# Antibody design against an RNA-binding S4 domain

The target was an RNA-binding S4 domain-containing protein from a Saprospiraceae bacterium.

Target (residues written without a prefix): MIELSIQLSGQEYIELNKLLKLMNVVDSGGMANQMILDGEVKVNGNPAHEKRKKIRPGDVVAIGDHRIEVIAQDPEL

Starting antibody Fv (heavy chain H: and light chain L:, each numbered sequentially): VH: EVQLVESGGGLVQPGGSLRLSCAASGFTFSNYNMSWVRQAPGKGLEWVSVIRSDGRTYYADSVKGRFTISRHNSKNTLYLQMNSLRAEDTAVYYCARIGPGLDVWGQGTTVTVSS VL: DIVMTQSPSFLSASVGDRVTITCRASQGIDDLLAWYQQKPGKAPKLLIYAADFLQSGVPSRFSGSGSGTEFTLTISSLQPEDFATYYCQQQDGGGIVTFGQGTKLEIK

Backbone model:
């Protein structure tokens, strides 16, 4: 299991399809979208089918061998 | 804490070879895709190569066939083997981690190709 | 493949000014664009990712906007420490990375 994290700063959420593309866990943006539509991506353990699902601090996204945790920026940094 | 440190730069003649190393610390190196980026004196940033966590590699056209990126995950080390060096390869070479962007950079190591 | 073109290549401004730097992609890249700051003799530093997401530790006077092919980096009130060269970067999935040619920001 490959564990990655991303810290959001000043943003309340990141859309699921953008997160997968940004973290380079798939070969292409088209692949990310198709995998979401096919139900191959889990958010907090549940299959997600919405490409633009809002992923917020505390959420965990699983796709293939990857586990991505979204975290909030540390206060006062 | 999170740190990348390049080494292995130096002066080399055209046609020569040089191997760069990048020591990673403070994060799980094997989980991250890694990149080499170079900057010729007075010039902009130029992407050189990427190696993914699964070992797949990608190269800029200008170095393809001459440079080889590799990694040794148990040693937390990224490598760049540079063969058939040319004057235009003269640059500072940076090691960078690929997160949401190139979010961690080393200090760079200087390669000078001159006769 | 994708060419990133920055404008202007050179900018002279005063402390306190609002500064805008533009980056254009030769093809649509959604909002997968990063901005970097580089000071002389130093490695680049990530400022913005995904067009408008601020990297941790970056002052809030920096902001990004845009999508598709046109992107901007804005410094709302220029500080002495902001004199540097700024690069945009296309963030393609699959490991390919392309930088703009850079914009040098100097004190007037």
């Amino acid at each position: 299991m490959i564990e990655l994290s991303i810290q959001l700063s000043g943003q309340e959420y990141i859309e699921l399809n953008k997160l997968l593309k940004l973290m380079n866990v798939v070969d292409s943006g088209g692949m990310a979208n198709q995998m979401i539509l096919d139900g191959e991506v889990k958010v907090n353990g549940n299959p997600a089918h919405e490409k633009r699902k809002k992923i917020r601090p505390g959420d965990v996204v699983a796709i293939g061998d990857h586990r991505i945790e979204v975290i909030a920026q540390d206060p006062e940094l | 804490e999170v740190q990348l440190v390049e080494s292995g730069g130096g002066l080399v003649q055209p046609g020569g070879s040089l191997r760069l190393s990048c020591a990673a610390s403070g994060f799980t190196f094997s989980n991250y895709n890694m990149s080499w980026v170079r900057q010729a004196p007075g010039k902009g940033l130029e992407w050189v190569s990427v190696i993914r966590s699964d070992g797949r590699t990608y190269y800029a056209d200008s170095v393809k066939g001459r440079f080889t990126i590799s990694r040794h995950n148990s040693k937390n080390t990224l490598y760049l083997q540079m063969n058939s060096l040319r004057a235009e390869d003269t640059a500072v070479y940076y090691c960078a981690r690929i997160g949401p962007g190139l979010d961690v950079w080393g200090q760079g190591t200087t390669v000078t190709v001159s006769s | 493949d994708i060419v990133m073109t920055q404008s202007p290549s050179f900018l002279s401004a005063s402390v306190g000014d609002r500064v805008t730097i533009t980056c254009r992609a030769s093809q649509g890249i959604d909002d997968l664009l990063a901005w970097y700051q580089q000071k002389p003799g130093k490695a680049p530093k990530l400022l913005i990712y995904a067009a408008d997401f601020l990297q941790s530790g970056v002052p809030s006077r920096f902001s990004g906007s845009g999508s598709g092919t046109e992107f901007t980096l804005t410094i709302s009130s220029l500080q002495p420490e902001d004199f540097a060269t700024y690069y945009c970067q296309q963030q393609d999935g699959g490991g390919i990375v392309t930088f703009g040619q850079g914009t040098k920001l100097e004190i007037k």

All structures and binding outcomes here came from a model, and none was measured.

## 1. H:S53Y

We begin in CDR-H2, where H:S53Y left predicted binding about the same. The serine had only grazed the target's I2 and H66, whereas tyrosine rested against both. That extra contact brought no clear benefit, and the starting antibody remained the parent.

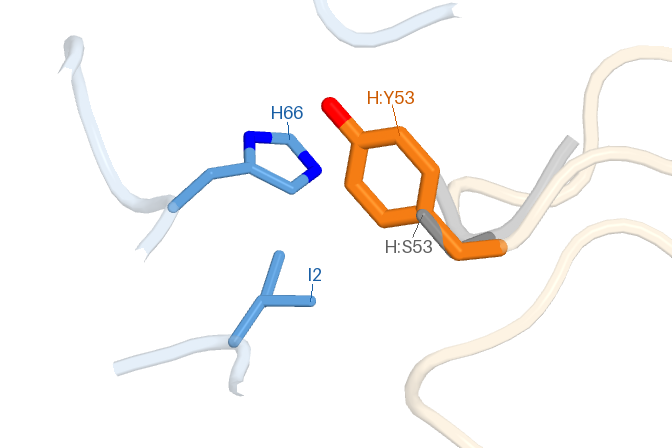
H:S53Y beside I2 and H66, with the old side chain in gray, the new one in orange and target residues in blue. These views use one predicted model apiece and draw its polar contacts as dashes; the text follows the consensus of the predictions, so the two can differ.

## 2. H:G99N

With H:G99N in CDR-H3, the antibody was predicted to bind more tightly. Glycine had lain loosely near L22, M23 and N24. Asparagine instead packed against I6 and Q7 and hydrogen-bonded to the backbone of Q7.

The pose moved too. H:N31 gave up its contact with I2 and its bond to E3 for two hydrogen bonds with S5, one between backbones, while H:Y32 slid from L4 to S5. The gain probably reflected this new fit along the target's strand. This design became the parent.

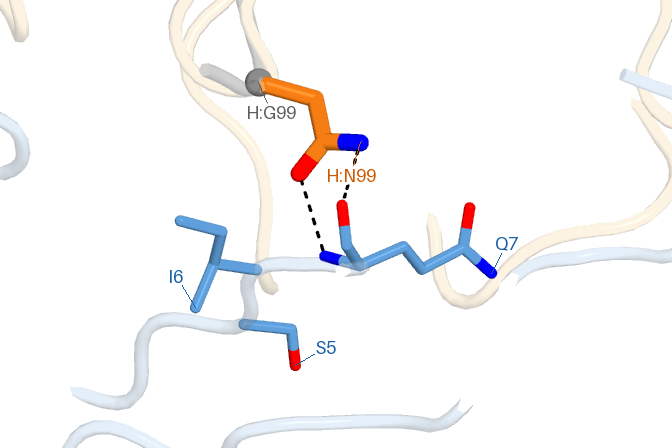
H:G99N with S5, I6 and Q7, the old binder superimposed on the new pose.

## 3. L:D31F

Now to CDR-L1, where the predicted effect of L:D31F was positive. Aspartate had formed a salt bridge with K18. Phenylalanine gave that up, and a bond from the L:A50 backbone to K18 also went, but the ring lay against K18, K21 and L22 on the target's helix.

Why might that help? Lysine carries a long hydrocarbon stem beneath its charge, and covering such stems can be worth more than an exposed salt bridge. The replacement was carried forward.

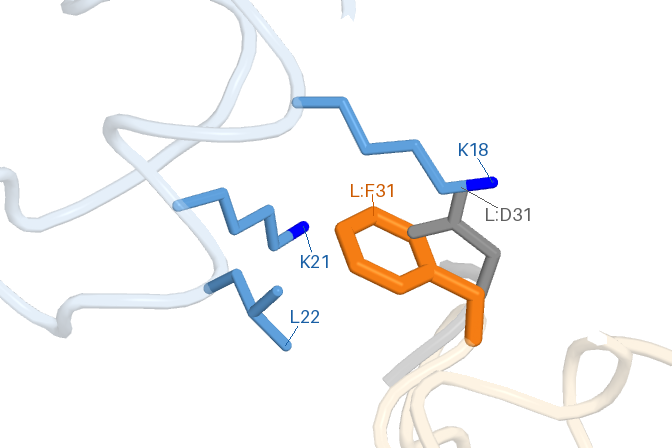
L:D31F alongside K18, K21 and L22.

## 4. H:S53Y on the updated parent

In this setting, H:S53Y ranked lower than the parent. Where serine had skimmed I2, E3 and L4, tyrosine packed against I2, L4 and H66 and hydrogen-bonded to H66. Its neighbor H:D54, however, lost contact with I2. The ring may have displaced a useful interaction, a cost it had not shown in the original pose. Serine stayed.

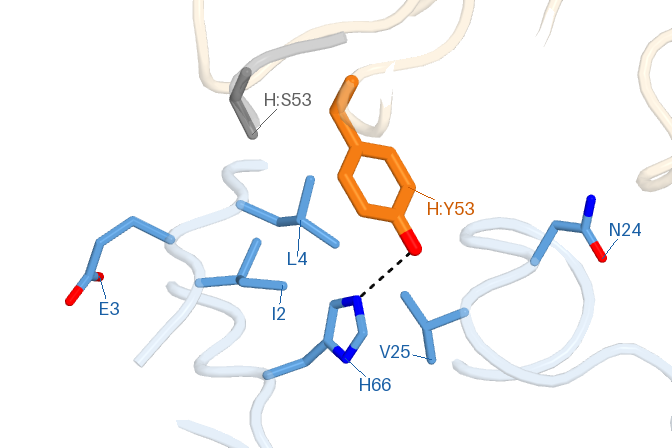
H:S53Y among I2, E3, L4, N24, V25 and H66.

## 5. L:G94L

L:G94L, in CDR-L3, made the antibody neither more nor less likely to bind, by the model. Glycine had hardly reached N24. The leucine hydrogen-bonded to it, but through its backbone, and the greasy side chain found nothing substantial to rest on. The parent was kept.

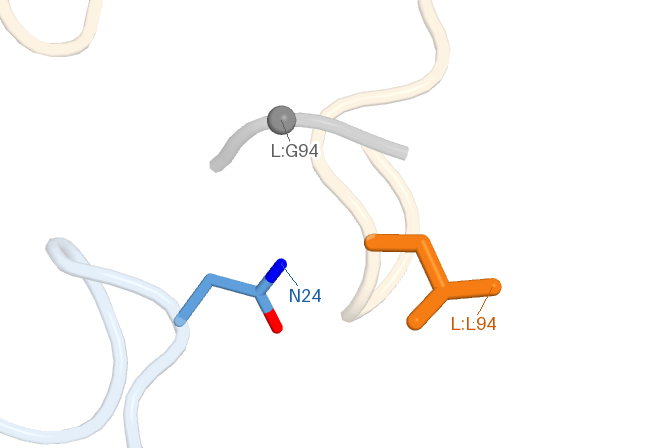
L:G94L near N24, with the old binder overlaid on the new pose.

## 6. H:S53Y and L:G94L

Together, H:S53Y and L:G94L were predicted to bind more weakly than the parent. Tyrosine packed against I2 and H66, while leucine only brushed N24 and D27. The pose shifted: H:N31 lost both bonds to S5 and returned to I2 and the E3 backbone, and H:Y32 returned to L4.

Notice that these were the starting antibody's contacts, so part of the rearrangement in design 2 had been undone. The single replacements made tyrosine the likelier cause, and neither was kept.

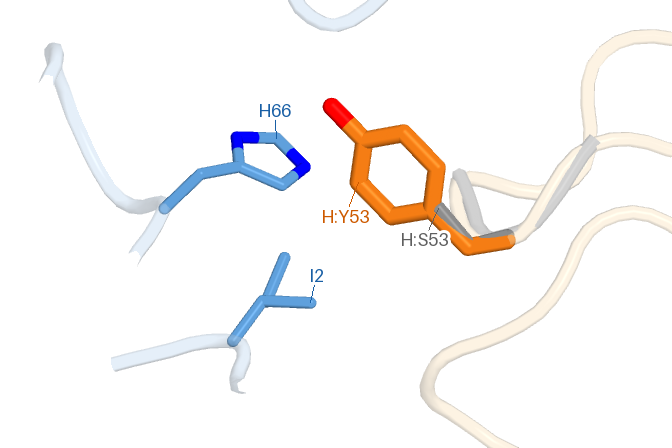
H:S53Y with I2 and H66, the old binder placed onto the new pose.

## 7. H:P100H and L:Q55E

The pairing of H:P100H in CDR-H3 with L:Q55E in CDR-L2 ranked higher. Proline had packed against I6 and L22. Histidine kept I6, reached S9 and hydrogen-bonded to the Q7 backbone. Glutamate bonded to S9, as glutamine had done.

Nearby, H:N99 traded its packing on Q7 for a second hydrogen bond to it, while L:F31 and L:A50 came away from L22. Better polar pairing around Q7 and S9 may have outweighed those losses, but neither replacement could take the credit alone. Both entered the parent.

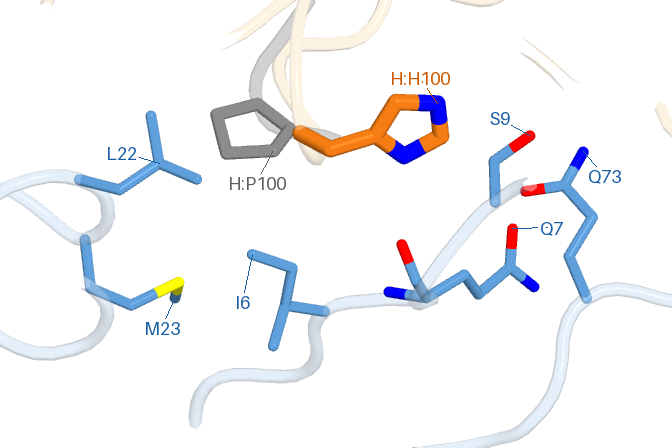
H:P100H with I6, Q7, S9, L22, M23 and Q73.

## 8. L:Q91H

Predicted binding hardly moved with L:Q91H in CDR-L3. Glutamine and histidine each made only glancing contact with L22, so the replacement offered the target little that was new. The parent stood.

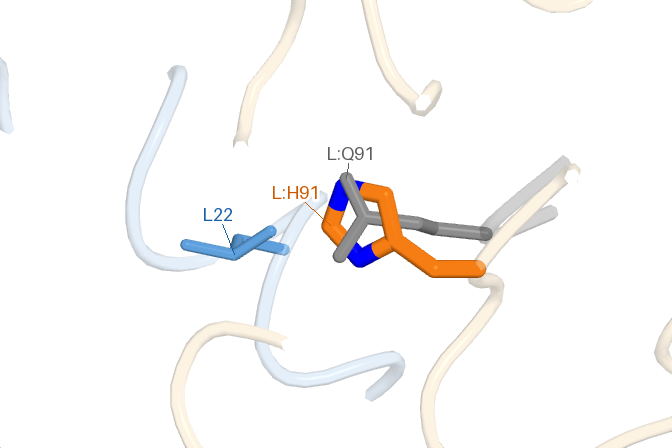
L:Q91H next to L22.

## 9. H:H100Y

Back in CDR-H3, H:H100Y made the antibody less likely to bind, by the model. Tyrosine spread across I6, Q7, L8 and S9 and hydrogen-bonded to S9, and L:F31 and L:A50 regained L22. But histidine's bond to the Q7 backbone vanished, H:N99 lost one bond to Q7, and L:Y49 no longer packed against S9. The larger ring may have crowded this polar junction, so histidine was retained.

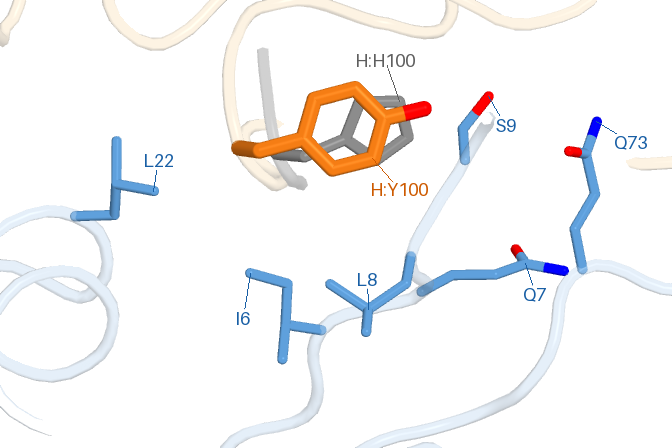
H:H100Y amid I6, Q7, L8, S9, L22 and Q73.

## 10. H:N99Y

One position earlier, H:N99Y had a strongly negative predicted effect. Asparagine had held Q7 by both backbone and side chain. With tyrosine, the model could not place the antibody reliably, so there were no new contacts to interpret. A bulky ring plausibly could neither fit here nor reproduce the small amide's bonds. The replacement was dropped.

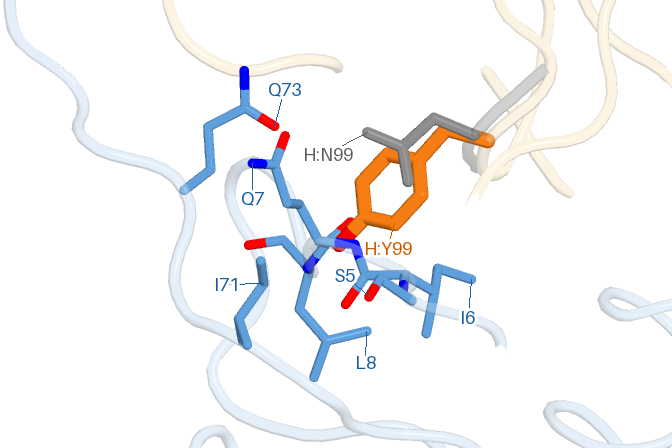
H:N99Y with S5, I6, Q7, L8, I71 and Q73, the variant superimposed on the earlier design's pose.

## 11. L:F31Y

Adding a hydroxyl through L:F31Y gave a design predicted to bind more weakly. Tyrosine packed against K18 and K21, as phenylalanine had, and even added a hydrogen bond to the K18 backbone. The contacts did not explain the decline, though taking a hydroxyl out of water can cost more than one bond repays. Phenylalanine remained.

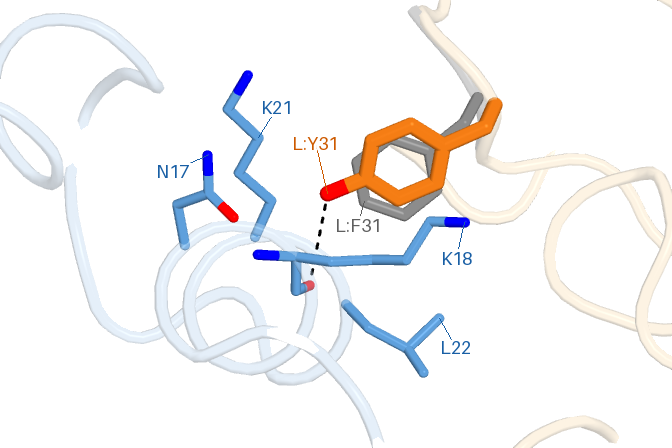
L:F31Y beside N17, K18, K21 and L22.

## 12. H:N31A

In CDR-H1, H:N31A ranked about level with the parent. Alanine lost asparagine's packing against E3 and L4 and its side-chain bond to S5, yet preserved the backbone-to-backbone bond with S5. This suggested that the main chain did the useful work here. With no gain, the parent was unchanged.

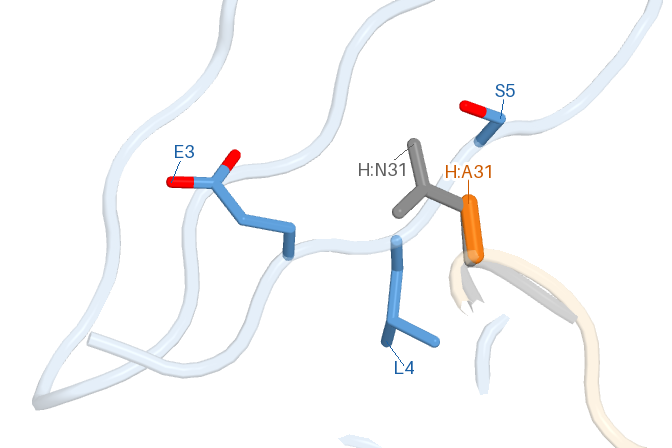
H:N31A along E3, L4 and S5.

## 13. L:F31L

The design carrying L:F31L was far less likely to bind, by the model. Phenylalanine had spanned K18 and K21, but leucine reached only K18. Hydrophobicity alone was apparently insufficient: a flat ring could cover both lysines, and the shorter, branched side chain could not. The parent kept its phenylalanine.

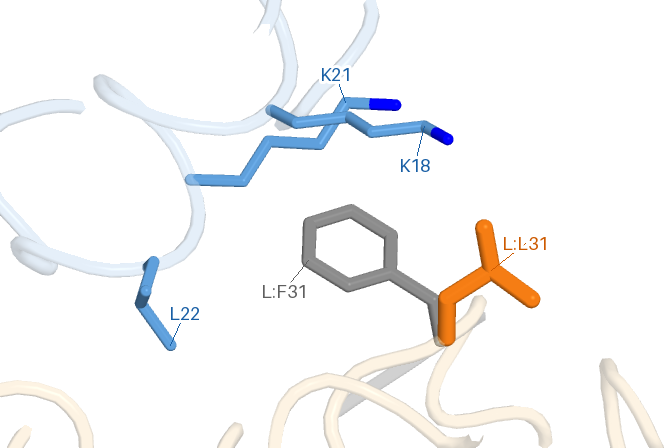
L:F31L with K18, K21 and L22.

## 14. H:H100V

The predicted effect of H:H100V was roughly neutral. Valine kept I6 but lost histidine's contact with S9 and its bond to the Q7 backbone. H:N99 swapped one Q7 bond for packing, and H:N31 packed against S5.

Compare this with tyrosine, which lost the same Q7 bonds and ranked lower. Those bonds therefore seemed dispensable, and bulk looked like the better explanation for design 9. Histidine stayed in the parent.

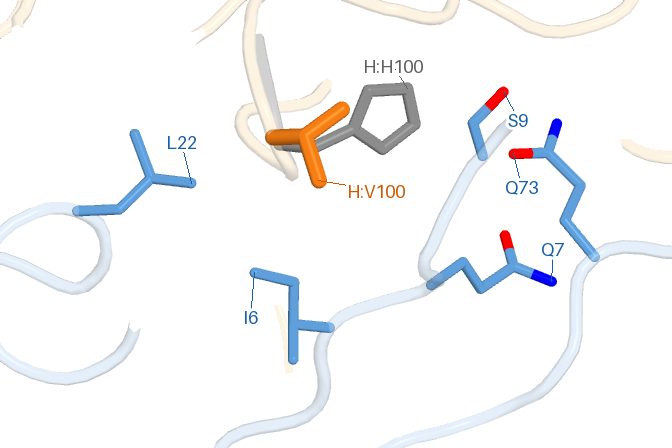
H:H100V near I6, Q7, S9, L22 and Q73.

## 15. L:L54Y

With L:L54Y in CDR-L2, predicted binding was essentially unchanged. Both residues merely skirted the loop of S9, G10 and Q11. A new bond from the L:Q91 backbone to N24 made no evident difference, and the replacement was not adopted.

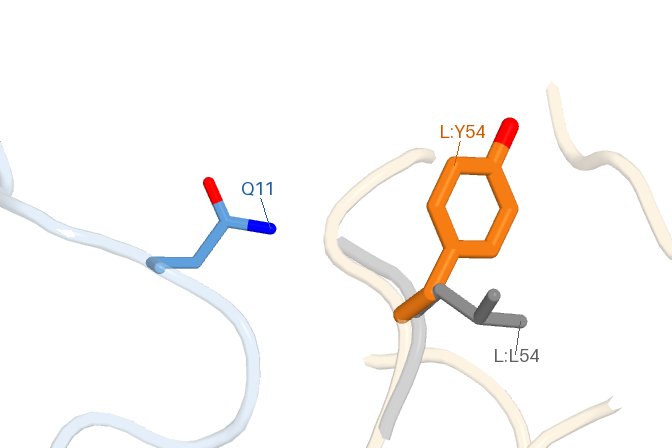
L:L54Y close to Q11.

## What the predictions favored

The best antibody was design 7, carrying H:G99N, H:P100H, L:D31F and L:Q55E. It ranked far higher than the start, and its interface was modelled with confidence.

Its sequence: VH: EVQLVESGGGLVQPGGSLRLSCAASGFTFSNYNMSWVRQAPGKGLEWVSVIRSDGRTYYADSVKGRFTISRHNSKNTLYLQMNSLRAEDTAVYYCARINHGLDVWGQGTTVTVSS VL: DIVMTQSPSFLSASVGDRVTITCRASQGIDFLLAWYQQKPGKAPKLLIYAADFLESGVPSRFSGSGSGTEFTLTISSLQPEDFATYYCQQQDGGGIVTFGQGTKLEIK

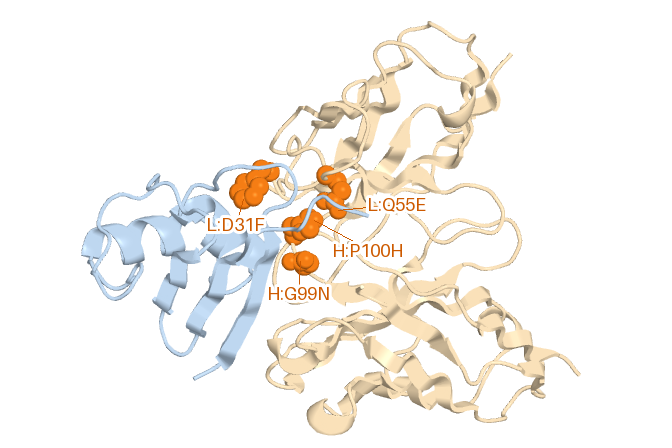
The whole final complex, with the target in pale blue, the binder in pale orange and the side chains that differ from the start as orange spheres.

So what did this target want? Along its strand, the predictions favored a small amide at H:99 to hydrogen-bond with Q7, which H:R97 also engaged, and a backbone at H:31 paired with S5. H:100 suited a modest side chain against I6, with histidine and valine faring alike. The S9 loop took hydrogen bonds from L:Y49, L:E55 and L:S56, although the glutamate's own contribution was never isolated.

On the helix, the predictions favored phenylalanine at L:31 across K18 and K21. It was flanked by the salt bridge from L:D30 to K21 and by L:L32 against K21 and L22, neither of which was varied.

The replacements to avoid, by the model, were tyrosine at H:99 and leucine at L:31 above all, then tyrosine at L:31, at H:100 and, once the pose had shifted, at H:53. Larger side chains at the fringe positions L:54, L:91 and L:94 brought no predicted gain. The model favored a close fit at Q7 and across the two lysines over simply touching more of the target.